# Fitting an antibody Fv to the mixed surface of ribosomal protein uL29

The site posed a problem of mixed chemistry: acidic, basic and hydrophobic side chains lay close together on helices and loops, so a group suited to one residue could conflict with its neighbour. The target was large ribosomal subunit protein uL29 from a Bacteroidota bacterium. All structures and binding outcomes here were computed predictions, not experimental measurements.

Target sequence: MKAEELRAYTMHELHQLLHQKRKELAELRYKNAQSPLSQAPSAIPALKKTIARILTVLNEKRHERS

Starting Fv: VH: QVQLQESGPGLVKPSETLSLTCTVSGYSNFVIYRWGWIRQPPGKGLEWIGSISFFGTASYNPSLKTRVTISVDTSKNQFSLKLSSVTAADTAVYYCARNLDPDYTPNDDPEYGFDIWGQGTMVTVSS VL: QSALTQPPSASGSPGQSVTISCTGTSSDILLGLDVSWYQQHPGKAPKLMIYEVSKRPSGVPDRFSGSKSGNTASLTVSGLQAEDEADYYCSSRLRGFRYVFGGGTKLTVL

Computed backbone of the complex, before any changes:
């Protein structure tokens, strides 16, 4: 999800999304460790980038509030 | 070649639960896609019902949300639709379809279209 | 009611161009940056023709083109052929990975 799309979300929605994406990353790593998934080598880095974008937008919105 | 096939009962009685399964065959990157249900009443337009990720995270059409459950069984390459308390208004062709989940795409070039569809299965709600 | 509005019908003669519009009717549609278009022949599943406003999947002829201006997206079919006679649906993605389809447009080739 691009940062532009994430900026349309509220801080509350972004925190919910962040929590959900962190749970998904943990589950993807766990499933891949039990039985390697062919998509994991590309999907794990992509999901980490998505999490980083969420954190960036959350930080932007915190600065806007102050 | 990835293929999607709907299966389930074609006739459902009013007030009961409509239950369909979509089976995904061929080489599929199941993790990077969302799996959707779309319906079409006879002679009418397409209506998105909902979709689900590999991780079981579902999104639903707000008009159906109280009656719909979508689930995924990644060990069987299947995802399912349950629609409760059906009426004649739920009579439609039901399609399963795939679209890319941009959260798992390594590039910033998202592809949001439903690129692969099942053949569709007619479900009639009748006494 | 759909949050995307399409004309119920459109027509053109072979070799001409036809444009089908898709207009967002709520603020949620203005957040949907991606518009896709589907072609559906009678008794068949929809086929993706355009995604991300103007991009074509592999195998879709370049006589199908898409554009957007304001809250209106357009599908243009140039060099109209008899096989283009079908129903056409626009779709947009909303927040929370929700989707909406337009009401559909029946394209008749005269």

Binder residues are marked HC (heavy chain) or LC (light chain), and unmarked residues belong to the target. Numbering is sequential along each chain. The starting Fv was the first lead.

## Trial 1: HC Phe30→Gln, Phe54→Tyr, Phe55→Lys; LC Arg95→Phe

The predicted consequence of these four substitutions for complex formation was a large loss. In the current lead, HC Phe54 lay against Lys31 and Leu37, HC Phe55 covered Glu24, Glu27 and Leu28, and LC Arg95 formed a salt bridge with Glu13. HC Phe30 only grazed Gln39. The variant could not be placed reliably, so its contacts offered no explanation.

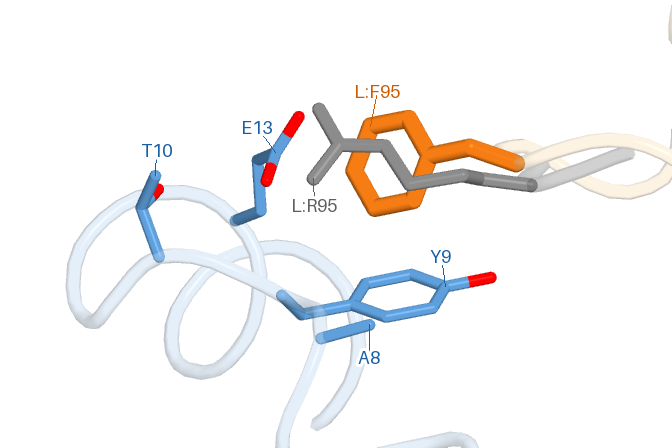
LC Arg95→Phe overlaid on the earlier pose near Ala8, Tyr9 and Glu13, with the old side chain gray, the new one orange and target residues blue. These views use one predicted model apiece and draw its polar contacts as dashes; only those that persist from model to model count as bonds in the text.

## Trial 2: HC Val31→Thr, Tyr104→Lys; LC Leu33→Gln

In the presence of these substitutions, predicted binding appeared diminished. HC Val31 had packed against Leu28 and Gln39, whereas the more polar threonine made only glancing contacts. HC Lys104 replaced tyrosine's hydrogen bond to Glu24 with a salt bridge but also approached Lys21, where repulsion may have offset the benefit. LC position 33 made no lasting contact in either form.

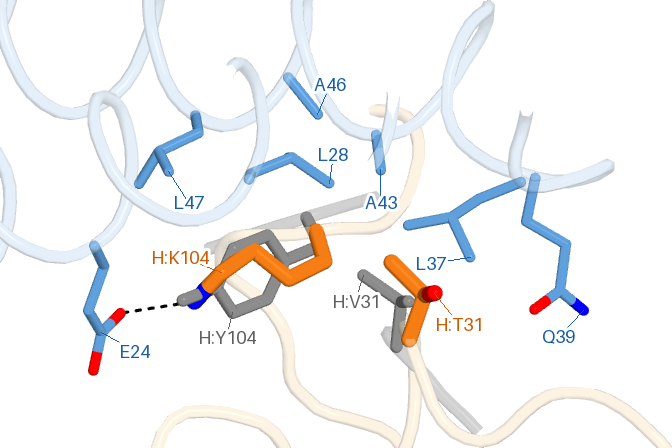
HC Tyr104→Lys and Val31→Thr with target Glu24, Leu28, Gln39 and Leu47.

## Trial 3: HC Pro106→Asp; LC Gly96→Met

Under this pair, predicted affinity went up, and the variant became the current lead. HC Pro106 had only brushed Ala46, but aspartate formed salt bridges with Lys49 and Arg53. LC Met96 kept glycine's backbone hydrogen bond to Tyr9 and added packing against Tyr9 and Glu13. Either could have supplied the gain, which came even though HC Tyr104 lost its hydrogen bond to Glu24.

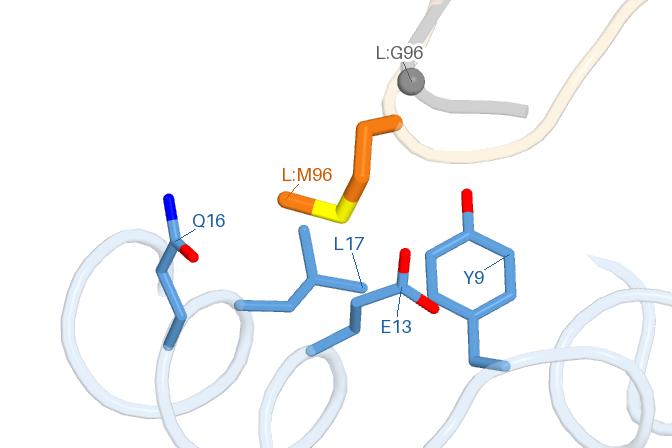
LC Gly96→Met with target Tyr9, Glu13, Gln16 and Leu17.

## Trial 4: HC Ser53→Met, Phe55→His, Tyr104→Asp

When these substitutions were modelled, the complex was strongly destabilized. HC Tyr104 had rested on Ala43, Ala46 and Leu47, a nonpolar patch poorly suited to a carboxylate, and aspartate held no contact there. HC His55 kept Glu24 and Glu27 but lost Leu28. HC Met53 packed more closely on Glu24 than serine had, apparently too little to repay the lost hydrophobic contact.

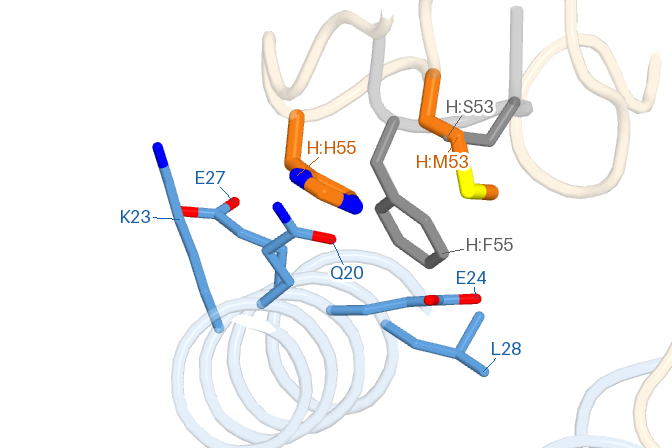
HC Phe55→His and Ser53→Met with target Glu24, Glu27 and Leu28.

## Trial 5: HC Tyr27→Met, Val31→Leu, Ser53→Arg

For complex formation, this combination meant a predicted loss. HC Leu31 extended valine's packing from Gln39 to Leu28 and Ala43, while HC Met27 gave up a faint contact with Gln39. HC Arg53 formed a salt bridge with Glu24 but sat near Lys21, and HC Phe55 and HC Thr57 both lost their hold on Glu24. That disruption may have masked any benefit from the leucine.

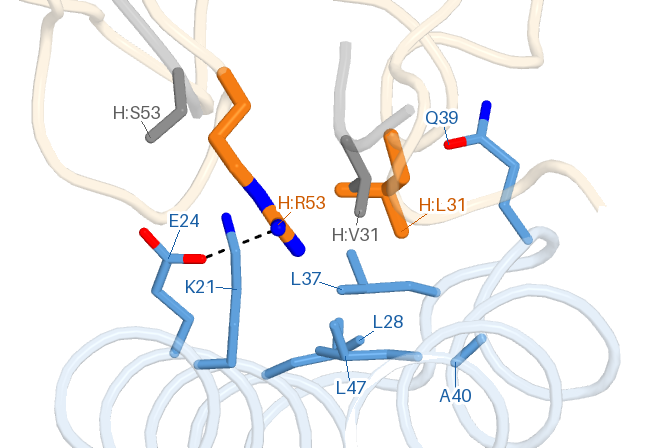
HC Val31→Leu and Ser53→Arg with target Lys21, Glu24, Leu28 and Gln39.

## Trial 6: HC Val31→Thr; LC Leu33→Tyr

With this pair present, modelled binding appeared weaker. HC Thr31 again exchanged packing on Gln39 for light contacts. LC Tyr33 packed against Glu4 and hydrogen-bonded to it, where leucine had made no stable contact. Threonine had now featured in two losses, suggesting that HC position 31 preferred a nonpolar side chain, although neither trial isolated it.

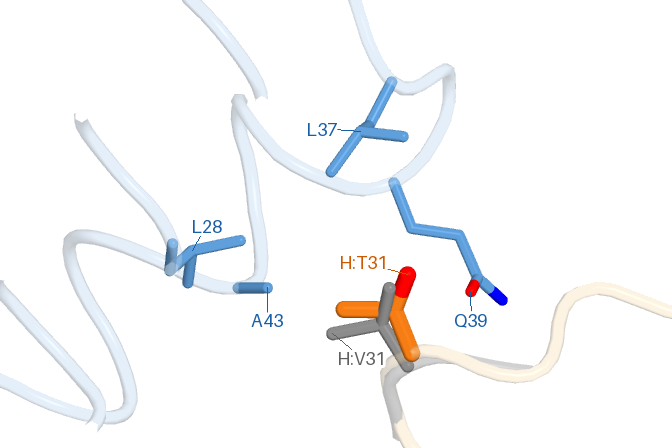
HC Val31→Thr with target Leu28, Leu37, Gln39 and Ala43.

## Trial 7: HC Phe55→Leu, Tyr104→Asn, Asp106→Ala; LC Leu33→Tyr

Under these substitutions, computed affinity went down. HC Ala106 gave up the salt bridges to Lys49 and Arg53, and HC Asn104 only skimmed the patch that tyrosine had covered. Both were plausible causes. HC Leu55 retained phenylalanine's packing partners and added Lys31, while LC Tyr33 scarcely reached Glu4 this time.

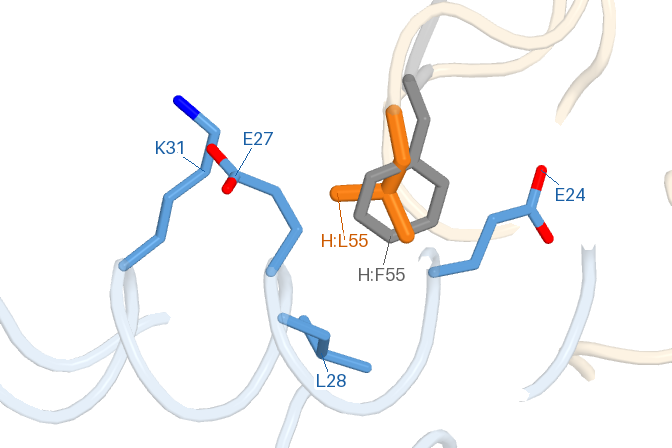
HC Phe55→Leu with target Glu24, Glu27, Leu28 and Lys31.

## Trial 8: HC Phe55→Ile; LC Leu33→Val

When this pair was modelled, the complex was about as stable as before, and the current lead was kept. HC Ile55 held Glu24 and Glu27 and traded Leu28 for Lys31, while HC Phe54 took over Leu28. That compensation may explain why the ring was dispensable. LC Val33 gained only marginal contact with Lys2, Glu4 and Glu5.

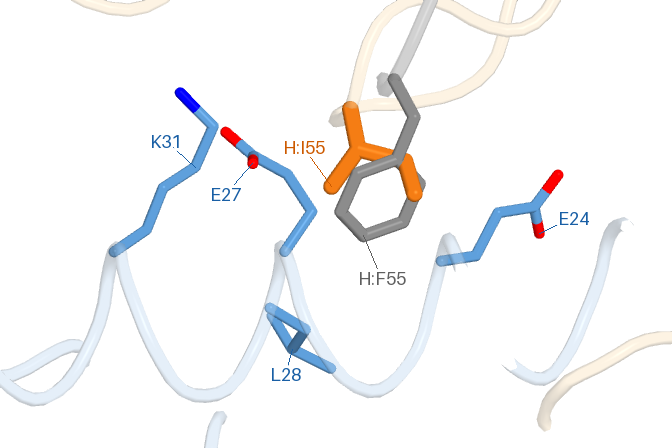
HC Phe55→Ile with target Glu24, Glu27, Leu28 and Lys31.

## Trial 9: HC Ser28→Gln, Asn107→Gln

These substitutions made essentially no difference to predicted complex formation and were not retained. HC Gln28 lost serine's slight contact with Gln39, and HC Asn29 lost its hydrogen bond to that residue. HC Gln107 packed against Lys2 and Arg53, which asparagine had only grazed. These small changes may have cancelled out.

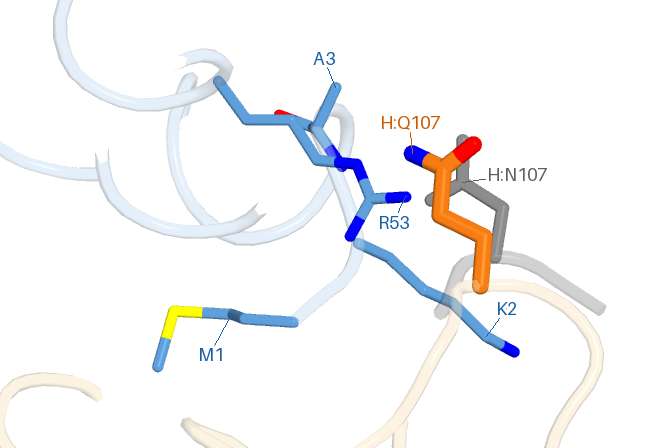
HC Asn107→Gln with target Lys2, Ala3 and Arg53.

## Trial 10: HC Phe55→Tyr, Thr57→Phe, Tyr104→Phe; LC Glu52→Leu

In the presence of all four, predicted binding appeared largely unaffected, so the current lead stood. HC Tyr55 kept the same packing partners. HC Phe57 exchanged a hydrogen bond to Glu24 for packing on Lys23 and Glu24. HC Phe104 lost Leu47 but held Ala43 and Ala46, suggesting that the tyrosine hydroxyl was not essential. LC position 52 stayed out of contact.

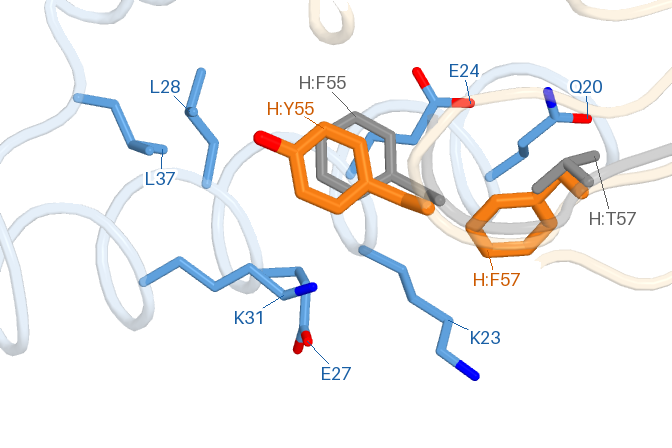
HC Phe55→Tyr and Thr57→Phe with target Gln20, Lys23, Glu24 and Leu28.

## Trial 11: HC Ser53→Gly, Phe54→Arg; LC Leu33→Gly

Under this set, expected affinity fell. HC Phe54 had packed against Lys31, whose long hydrocarbon stem can support a ring. Arginine instead put a positive charge beside that lysine, a likely source of repulsion. Neither glycine engaged the target, and the residues they replaced had made little or no contact.

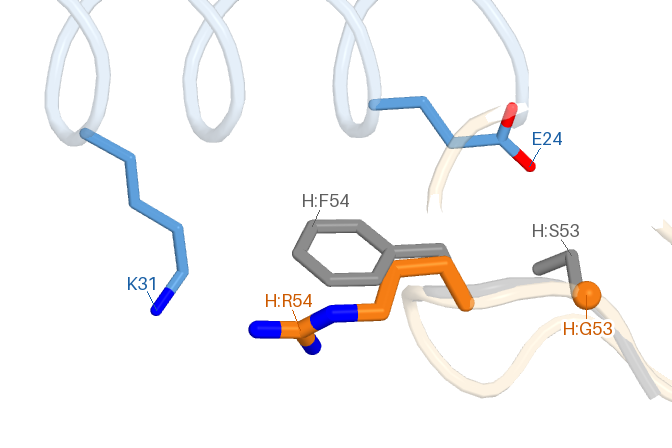
HC Phe54→Arg and Ser53→Gly with target Glu24 and Lys31.

## Trial 12: HC Asp103→Glu, Tyr104→Trp, Thr105→Gln, Asn107→Lys

When these CDR-H3 substitutions were modelled, the complex was destabilized. HC Glu103 kept the Lys21 salt bridge but lost the backbone hydrogen bond to Thr50. HC Trp104 retained only Ala43 from tyrosine's patch, HC Gln105 lost a backbone hydrogen bond to Met1, and HC Lys107 no longer brushed Lys2 or Arg53. Together, the larger side chains may have spoiled the loop's fit.

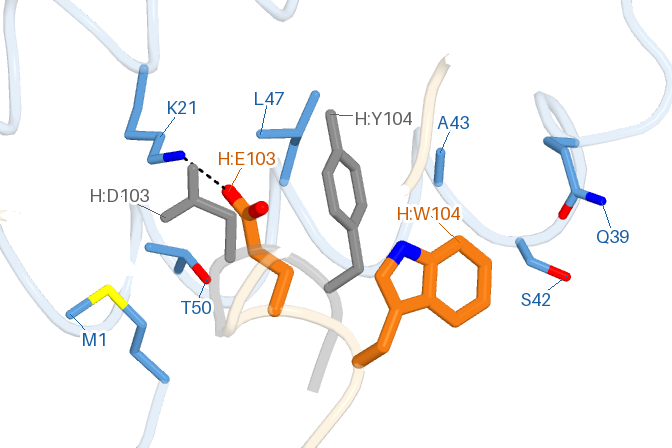
HC Asp103→Glu and Tyr104→Trp with target Lys21, Ala43, Leu47 and Thr50.

## Trial 13: HC Val31→Leu, Ala58→Pro, Tyr104→Leu; LC Arg95→Pro

The predicted consequence for complex formation was a gain, and all four substitutions entered the current lead. HC Leu31 again added Leu28 and Ala43, now without the arginine that accompanied it in trial 5. HC Leu104 retained Ala43 and Leu47, so the two leucines plausibly shared one hydrophobic surface. LC Pro95 stayed against Tyr9 but gave up the Glu13 salt bridge, which was apparently expendable here. HC position 58 made no contact before or after, leaving its role unexplained.

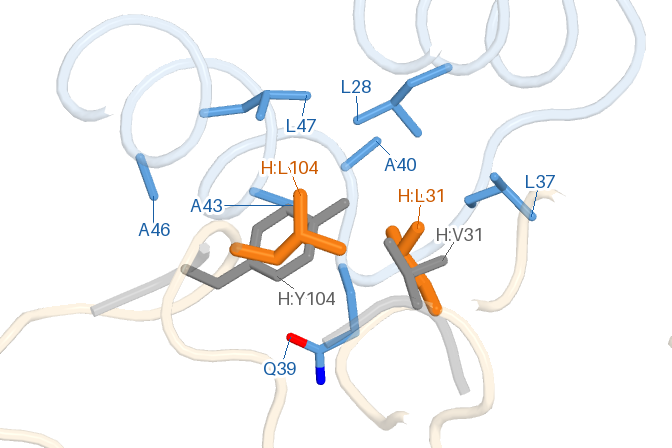
HC Val31→Leu and Tyr104→Leu with target Leu28, Gln39, Ala43 and Leu47.

## Trial 14: HC Asn29→Tyr, Phe54→Gln, Phe55→Tyr, Asp103→Met

With these substitutions present, computed binding appeared greatly diminished. HC Met103 packed against Lys21 but could not replace aspartate's salt bridge. HC Gln54 lost the ring's contacts with Lys31 and Leu37, and HC Tyr29 held Gln39 more loosely than asparagine had. HC Tyr55 traded Glu24 for Lys31 but had been tolerated in trial 10, making the others likelier causes.

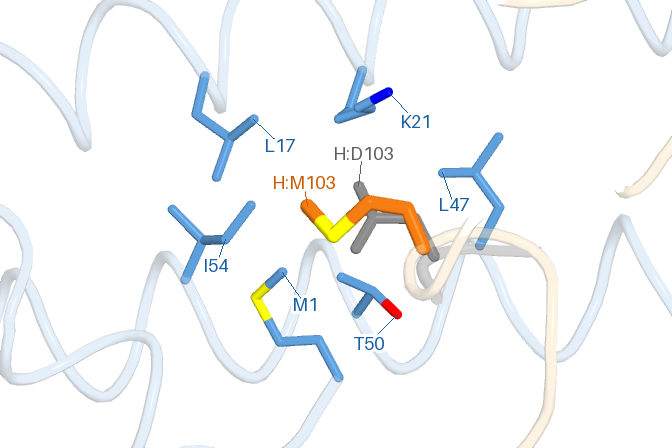
HC Asp103→Met with target Met1, Leu17, Lys21 and Thr50.

## Trial 15: HC Ser53→Asn, Asn107→Asp; LC Leu30→Glu

Under these substitutions, predicted affinity rose, and all three were carried forward. HC Asn53 turned serine's faint contact with Glu24 into a hydrogen bond without adding positive charge near Lys21. HC Asp107 exchanged packing on Lys2 for a salt bridge with Arg53. Either could explain the gain, whereas LC position 30 remained off the interface.

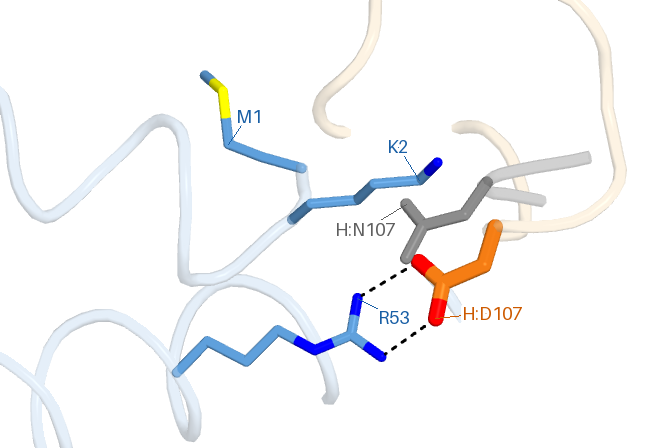
HC Asn107→Asp with target Met1, Lys2 and Arg53.

## Trial 16: HC Phe54→His; LC Leu33→Lys

When this pair was modelled, the complex became less stable. HC His54 offered a hydrogen bond to Lys31 in place of packing on Lys31 and Leu37. LC Lys33 lost leucine's contact with Glu4 and approached the like-charged Lys2. HC Leu31 also slipped from Gln39 and Ala43, so lost packing and repulsion may both have contributed.

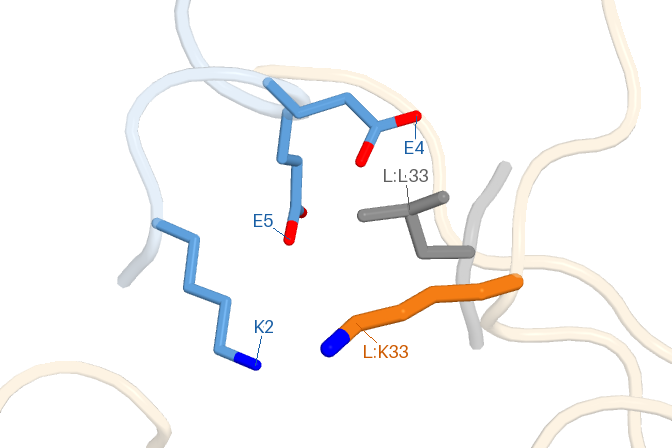
LC Leu33→Lys with target Lys2, Glu4 and Glu5.

## The resulting design

The best design came from trial 15, with a confidently modelled interface and far better predicted binding than the start. Its HC carried Val31→Leu, Ser53→Asn, Ala58→Pro, Tyr104→Leu, Pro106→Asp and Asn107→Asp, and its LC carried Leu30→Glu, Arg95→Pro and Gly96→Met.

Final Fv: VH: QVQLQESGPGLVKPSETLSLTCTVSGYSNFLIYRWGWIRQPPGKGLEWIGSINFFGTPSYNPSLKTRVTISVDTSKNQFSLKLSSVTAADTAVYYCARNLDPDLTDDDDPEYGFDIWGQGTMVTVSS VL: QSALTQPPSASGSPGQSVTISCTGTSSDIELGLDVSWYQQHPGKAPKLMIYEVSKRPSGVPDRFSGSKSGNTASLTVSGLQAEDEADYYCSSRLPMFRYVFGGGTKLTVL

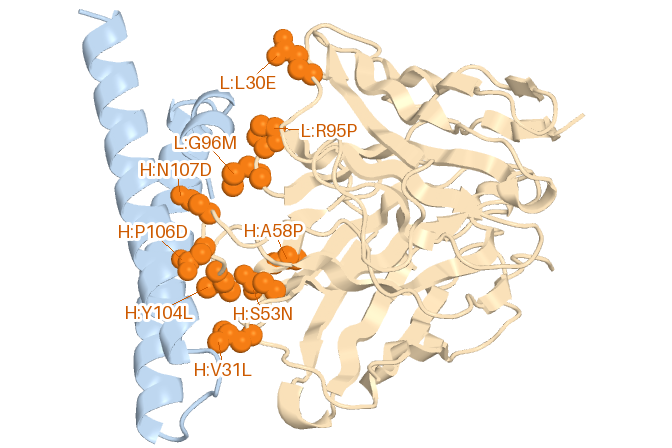
The whole final complex, with the target pale blue, the binder pale orange and side chains that differ from the start as orange spheres.

## What the target wants from a binder

Because substitutions always came in groups, these preferences are inferences. The predictions favored aspartates facing the target's basic residues: HC Asp103 at Lys21, HC Asp106 at Lys49 and HC Asp107 at Arg53. At Glu24 they favored neutral hydrogen-bond donors, HC Asn53 and HC Thr57, though the latter was replaceable. LC Arg93, never varied, paired with Glu5.

For packing, they favored HC Leu31 and HC Leu104 across Leu28, Ala43 and Leu47, with LC Met96 along Tyr9 and Leu17. HC Phe54 covered Lys31 and Leu37, and every variant replacing it fared worse. HC position 55 was more permissive, tolerating isoleucine or tyrosine.

The predictions argued against polar or oversized side chains at HC position 104, threonine at HC position 31, and removal of the CDR-H3 carboxylates. They also disfavored new positive charges near Lys2, Lys21 or Lys31. In particular, both variants that reached Glu24 with a new salt bridge also met Lys21, and both were predicted to bind less well.